Side-chain changes in a minibinder against the LubX U-box domain

A protein surface that mixes hydrophobic, acidic and amide side chains poses a double problem: a binder must cover nonpolar groups while leaving polar ones either water or a hydrogen-bond partner. The U-box domain of LubX, an E3 ubiquitin ligase from Legionella pneumophila, presents such a surface. All structures and shifts in binding described here come from computation, not experiment.

Target sequence: EIPDIFLCPISKTLIKTPVITAQGKVYDQEALSNFLIATGNKDETGKKLSIDDVVVFDELYQQIKVYNFYRKRE

Starting binder: SERELRRHIERILANPLELIRLKAAGASNAEIRRAIRRIDEAVRDAKRWIREEERAGRLSDEALVLVGQYDGIEDSWDKVRNLLLRGLEENQ

In silico complex, binder last:
Amino acid sequence: EIPDIFLCPISKTLIKTPVITAQGKVYDQEALSNFLIATGNKDETGKKLSIDDVVVFDELYQQIKVYNFYRKRE
Amino acid sequence: SERELRRHIERILANPLELIRLKAAGASNAEIRRAIRRIDEAVRDAKRWIREEERAGRLSDEALVLVGQYDGIEDSWDKVRNLLLRGLEENQ
């Protein structure tokens, strides 16, 4: 199965583009953006979060790509 | 070789996993800073190793695709590190 850290807490699916918050939480970029729009900038626990305050976690993005690359070759 | 590249990637992946878990567990700022330093070292070591293998012509075509994506990782990691360090300062 897919490792926990590659799953978005909101979508419960494989992260396509990981973003990270200052608190160290990781989400899928699209899922988080849509969720924040729907909730008025509230994360899944109700705390304030703006999409402008997260950063693409490119190191993790490359790890997810590599994980999928090796998984598919098996 | 592809096996060695995979090992470097797995080591780098394990460090970010530990960082995320430490933050979730409420680890001290010192523990989190040490985990950040370990990621810095792992990224630097992997880049040095990749450059050596690339110069020597020992990387497969598939590995070269992955290496080509690596050049952006240092810049991205700098942004993530700075964000996380700001979060720690806000908690002090």

The 92-residue helical binder initially has no reliable placement on the target. Each mutant is built on the reference, the best design so far, and compared with it; changes are carried forward only where stated. Residues belong to the binder unless marked as the target's.

(1) With phenylalanine in place of Leu13, methionine in place of Leu17 and glycine in place of Ile20, predicted affinity decreases. Glycine may destabilize helix 1, where all three sit, but neither design docks convincingly, so contacts cannot explain the result.

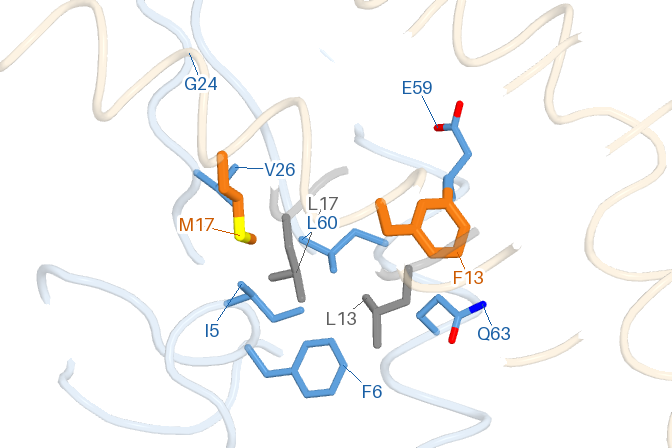
Phenylalanine in place of Leu13 and methionine in place of Leu17, old side chains gray and new orange, with target Ile5, Phe6 and Gln63 in blue. The close-ups each come from a single predicted structure, whose polar contacts are dashed; the description keeps to bonds found in a majority of the models.

(2) A mutant with glutamine in place of Gly72, leucine in place of Ile73 and alanine in place of Asn82 is predicted to bind far more tightly. A defined complex emerges: Leu73 lies against target Asp58 and Glu59, Gln72 grazes that aspartate, and Ala82 has no lasting contact. All three changes favor helical structure and may stabilize helix 3, though their contributions cannot be separated. This mutant becomes the reference.

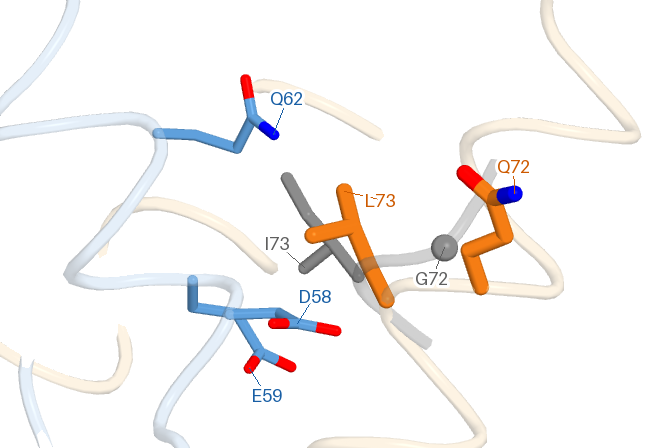
Leucine in place of Ile73 and glutamine in place of Gly72, with target Asp58, Glu59 and Gln62.

(3) Lysine in place of Ile12 and histidine in place of Leu73 are expected to reduce affinity greatly. Lys12 only brushes target Gln63, while His73 keeps target Asp58 but trades Glu59 for Gln62. Ser76 loses hydrogen bonds to target Glu59 and the Asp58 backbone, bonding to the aspartate side chain instead, which suggests that helix 3 sits less well.

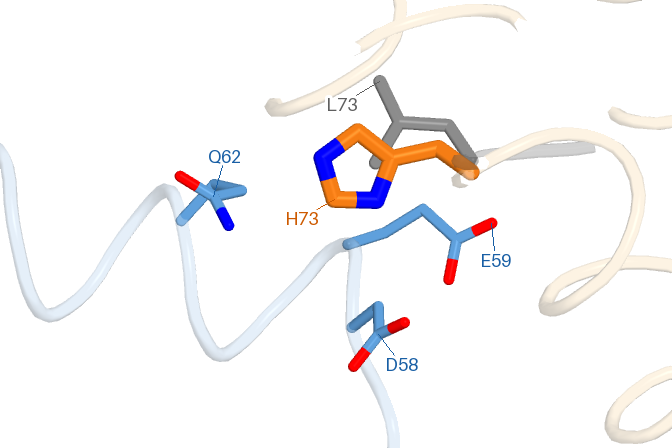
Histidine in place of Leu73, with target Asp58, Glu59 and Gln62.

(4) Glycine in place of Leu13, with threonine in place of Ile39, is expected to hurt. Leu13 rests on target Glu59 and Gln62 and hydrogen-bonds through its backbone to target Gln63; glycine retains only a faint touch on the last. Position 39 in helix 2 makes no steady contact, although an indirect effect remains possible.

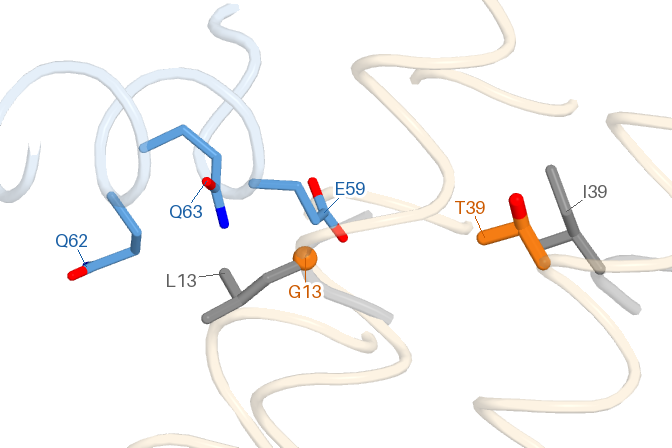
Glycine in place of Leu13 and threonine in place of Ile39, with target Glu59, Gln62 and Gln63.

(5) With isoleucine in place of Leu84, tryptophan in place of Arg86 and tyrosine in place of Gly87, predicted affinity decreases sharply. The original residues skim target Ile20, Ala22, Asp53 and their neighbors, whereas the mutant has no dependable placement. This end of helix 3 may accommodate the added bulk or altered branching poorly.

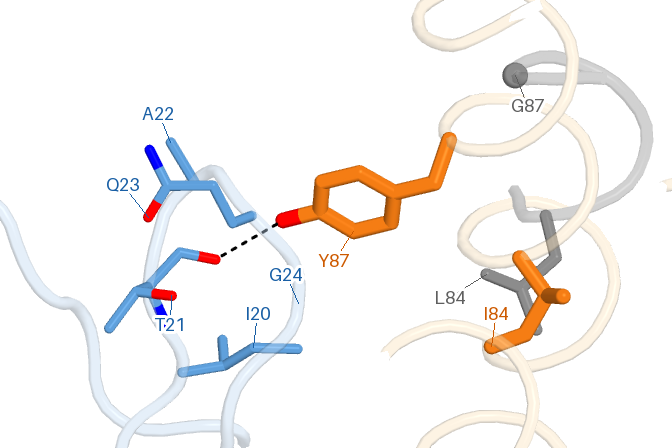
Tyrosine in place of Gly87 and isoleucine in place of Leu84, with target Ile20 through Gly24 and the old binder superimposed on the new pose.

(6) Glycine in place of Leu13 and isoleucine in place of Lys23 leave predicted affinity essentially unchanged. Gly13 gives up the leucine's packing but keeps the backbone bond to target Gln63. Position 23 exchanges a hydrogen bond to the target Gln23 backbone for packing against target Gly24. New contacts, including Ile12 on target Glu59, may offset the losses.

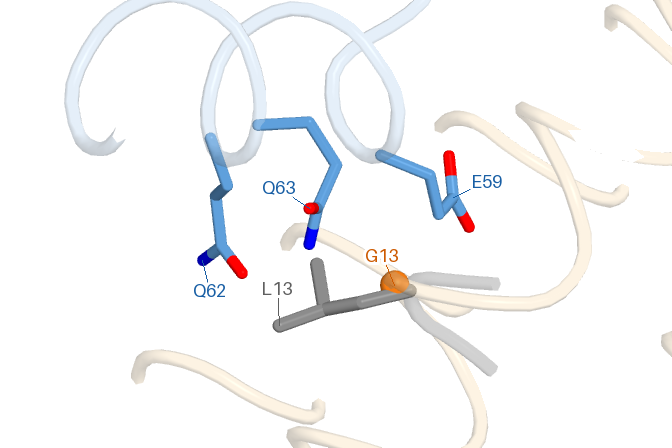
Glycine in place of Leu13, with target Glu59, Gln62 and Gln63.

(7) Given glutamine in place of both Pro16 and Ile20, the design is predicted to bind far more weakly. In the reference, Pro16 covers target Phe57, Glu59 and Leu60, and binder Ile20 meets target Val26 and Leu60. The mutant no longer docks reliably, plausibly because burying amides on this largely hydrophobic patch is costly.

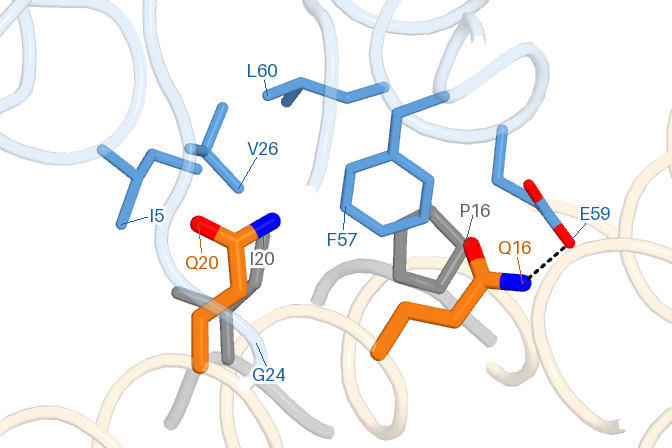
Glutamine in place of Pro16 and Ile20, with target Val26, Phe57 and Leu60.

(8) Glycine in place of Leu13, aspartate in place of Ser60 and alanine in place of Val80 are expected to hurt severely. No well-defined complex remains. Ser60 is a loop residue without steady contact, and Gly13 has been compatible with docking, so suspicion falls on shortening Val80, which covers target Ile20 and Phe57.

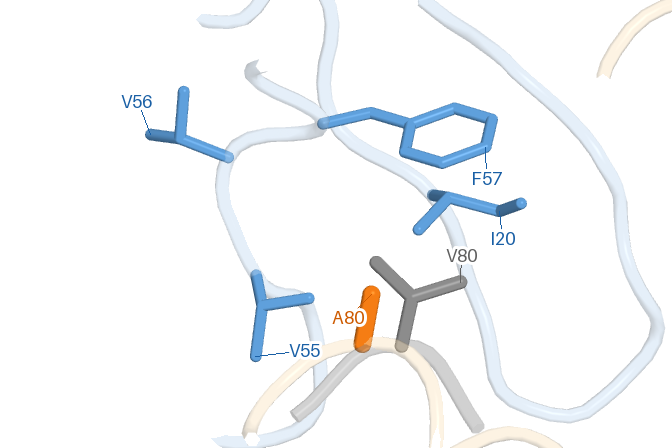
Alanine in place of Val80, with target Ile20, Val55 and Phe57.

(9) With isoleucine in place of Pro16 and phenylalanine in place of Leu17, the mutant is predicted to bind much worse. Position 16 leaves target Phe57 and Glu59, while position 17 leaves target Gln63 and reaches Ile64, Tyr67, Asn68 and Arg71. The binder shifts, perhaps because the larger side chains cannot fit the original arrangement.

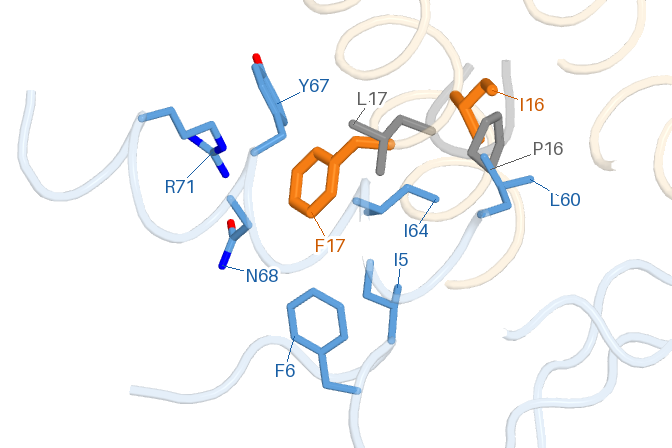
Isoleucine in place of Pro16 and phenylalanine in place of Leu17, with target Leu60, Ile64 and Tyr67.

(10) Glycine in place of Leu13, threonine in place of Val43 and aspartate in place of Gln69 are expected to reduce affinity greatly. Asp69 gains a salt bridge to target Lys65, and Thr43 grazes target Glu59. These apparently fail to repay the loss of Leu13 packing and of hydrogen bonds from Lys23, Ser76 and Trp77.

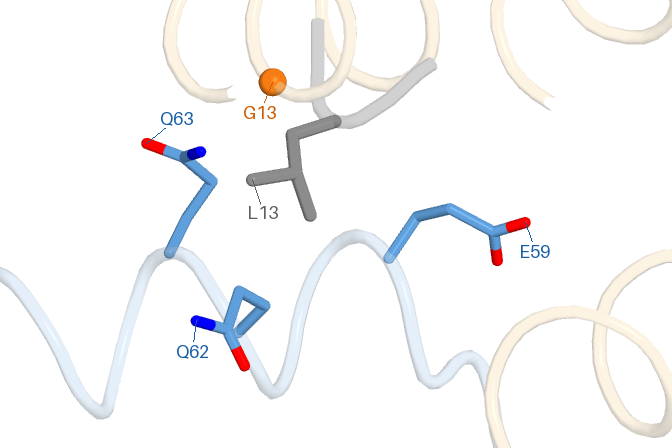
Glycine in place of Leu13, with target Glu59, Gln62 and Gln63.

(11) With serine in place of Glu62, tyrosine in place of Gln72 and aspartate in place of Glu89, predicted affinity probably decreases. Tyr72 packs against and hydrogen-bonds to target Asp58, which Leu73 now vacates; the other two positions make no steady contact. This exchange offers no clear explanation.

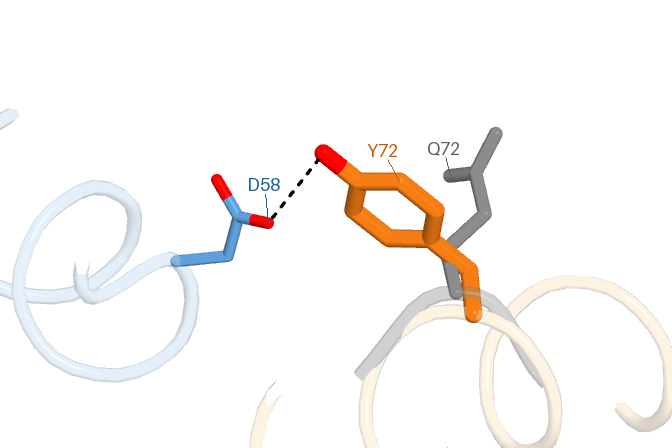
Tyrosine in place of Gln72, with target Asp58.

(12) A mutant carrying alanine in place of Pro16, aspartate in place of Glu62 and isoleucine in place of Leu73 is predicted to bind more weakly. Ala16 and Ile73 both keep target Glu59, but the former loses target Phe57 and Leu60 and the latter target Asp58. Binder Ile20 also leaves target Val26, so thinner packing by both helices may be responsible.

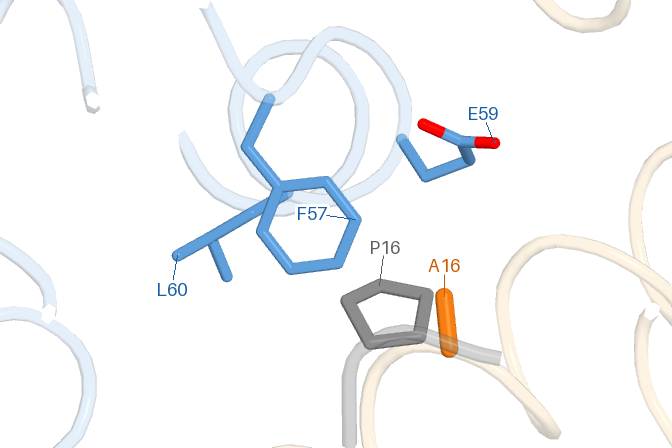
Alanine in place of Pro16, with target Phe57, Glu59 and Leu60.

(13) Isoleucine in place of both Lys23 and Val80, with phenylalanine in place of Arg33, is expected to hurt. Ile23 again meets target Gly24, Ile80 keeps the valine's partners, target Ile20 and Phe57, and Phe33 makes no steady contact. Leu13 and Leu73 each lose some packing, but the contacts single out no cause.

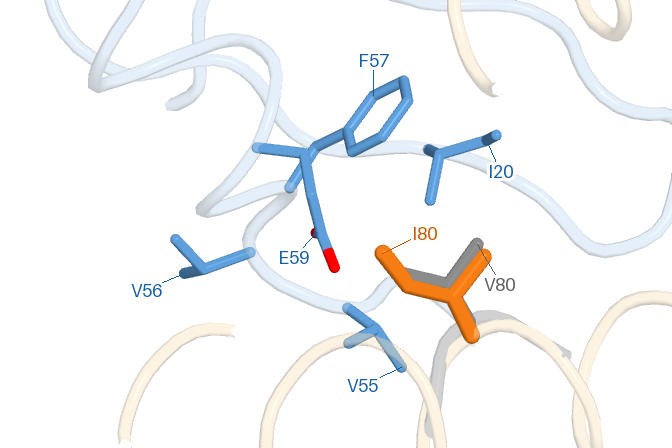
Isoleucine in place of Val80, with target Ile20, Val55 and Phe57.

(14) With serine in place of Lys23, isoleucine in place of Lys79 and tryptophan in place of Gly87, predicted affinity decreases. The binder docks differently: position 79 moves from target Val55 to Pro3, Ile5, Phe6 and Tyr67, while Ser23 and Trp87 meet target Tyr70. The added hydrophobic surface may encourage this alternative arrangement.

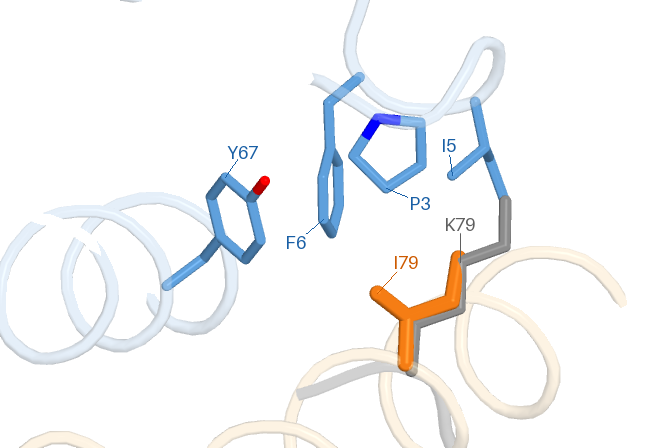
Isoleucine in place of Lys79, with target Pro3, Ile5, Phe6 and Tyr67 and the old binder superimposed on the new pose.

(15) Glycine in place of Leu13, alanine in place of Pro16 and aspartate in place of Gln69 are expected to enhance affinity. Gly13 makes only light contact, Ala16 retains target Phe57 and Glu59, and Asp69 has no steady partner. Ile12 now packs against target Glu59, Lys23 against target Gly24, and Ser76 bonds to the target Val56 backbone. Each change has appeared in a less favorable mutant, so the combination seems to matter; two small residues a turn apart may let helix 1 settle closer. All three enter the reference.

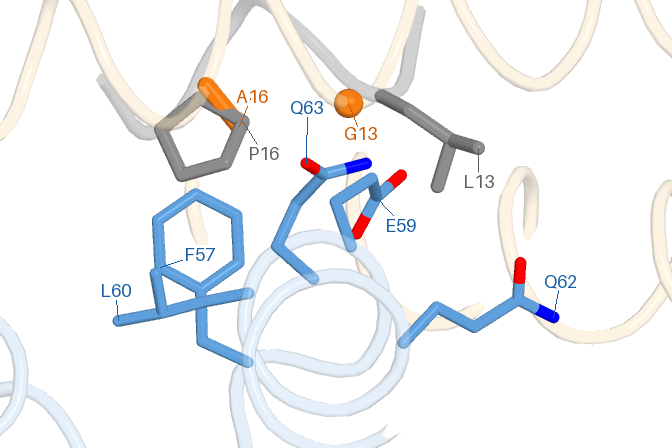
Alanine in place of Pro16 and glycine in place of Leu13, with target Phe57, Glu59 and Gln63.

(16) With arginine in place of Gln72, histidine in place of Leu73 and glycine in place of Val80, the design is predicted to bind far worse. Position 72 loses its hydrogen bond to target Asp58, which His73 scarcely reaches. Gly80 uncovers target Ile20 and Phe57, and Ser76 loses its bonds to the target backbone, suggesting a general loosening of helix 3's hold.

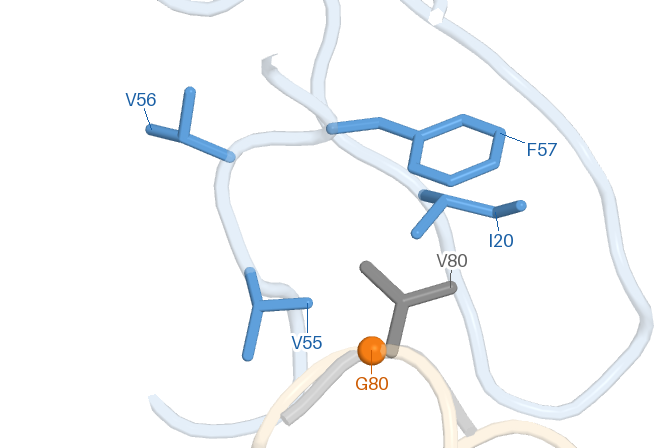
Glycine in place of Val80, with target Ile20, Val55 and Phe57.

(17) Arginine in place of both Ala14 and Leu17, with valine in place of Leu84, is expected to reduce affinity. Position 14 stays peripheral. Arg17 keeps target Phe6 and Gln63 and adds Ile5, but putting charge against nonpolar groups is probably costly. The shorter Val84 only brushes target Ile20, where leucine packs, and may share the blame.

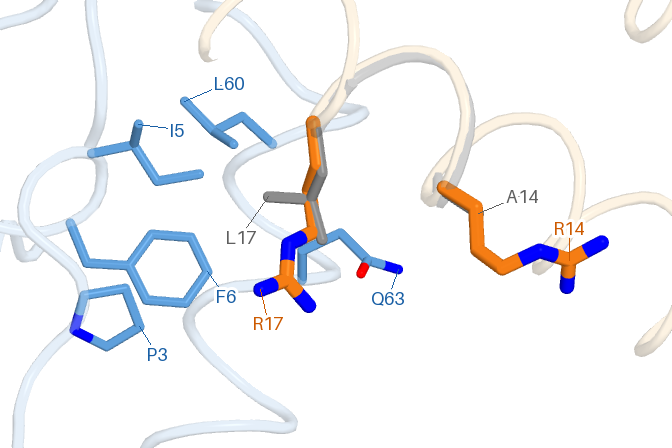
Arginine in place of Ala14 and Leu17, with target Ile5, Phe6 and Gln63.

(18) With isoleucine in place of Lys23 and threonine in place of Ile39, predicted affinity increases slightly. Ile23 forgoes the bond to the target Gln23 backbone but stays against target Gly24, while Thr39 has no steady contact. The contacts do not explain the gain, and earlier mutants with either change show none. Both enter the reference.

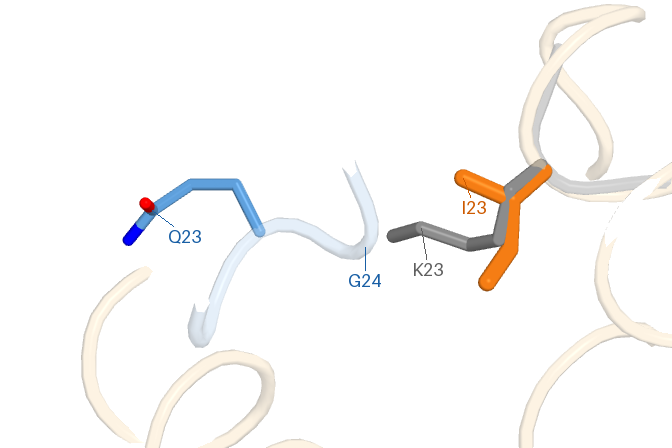
Isoleucine in place of Lys23, with target Gln23 and Gly24.

(19) A mutant with arginine in place of Trp77 and histidine in place of Leu84 is predicted to bind far more weakly. Arg77 forms a salt bridge with target Glu59 but abandons target Phe57, and His84 leaves target Ile20. The binder shifts and Ala16 loses its packing, suggesting that an ion pair cannot replace this nonpolar cover.

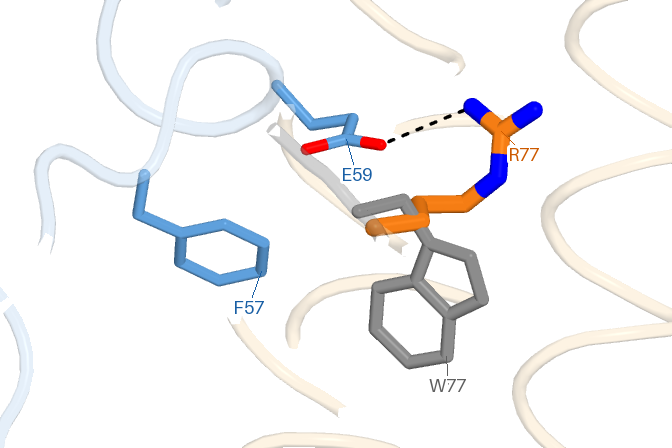
Arginine in place of Trp77, with target Phe57 and Glu59.

The best design is mutant 18, which has a confidently modelled interface and is predicted to bind far more tightly than the start. It carries Gln72, Leu73 and Ala82 from mutant 2, Gly13, Ala16 and Asp69 from mutant 15, and its own Ile23 and Thr39.

Final binder: SERELRRHIERIGANALELIRLIAAGASNAEIRRAIRRTDEAVRDAKRWIREEERAGRLSDEALVLVGDYDQLEDSWDKVRALLLRGLEENQ

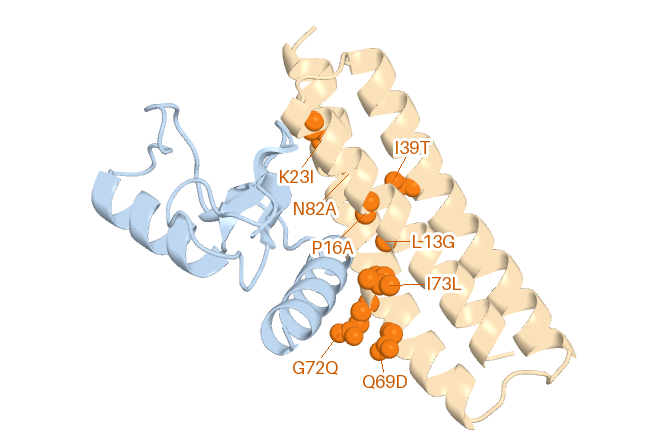
The final complex, target pale blue and binder pale orange, with side chains that differ from the start as orange spheres.

The predictions favor nonpolar cover of target Phe57 and its surroundings by two helices, although each preference is inferred from grouped changes. Helix 1 supplies a small Ala16, paired with Gly13, and aliphatic Leu17 and Ile20 over target Ile5, Phe6 and Val26. Helix 3 places aromatic Trp77 on target Phe57, and aliphatic Val80, Leu83 and Leu84 around target Ile20. At the acidic edge, Leu73 lies along target Asp58 and Glu59, while the small, polar Ser76 hydrogen-bonds to the backbone of target Val56 and Asp58. The predictions disfavor polar or charged residues at binder positions 16, 17, 20, 73, 77 and 84, extra bulk at 16 and 17, a shortened side chain at 80, and salt bridges gained at the expense of packing.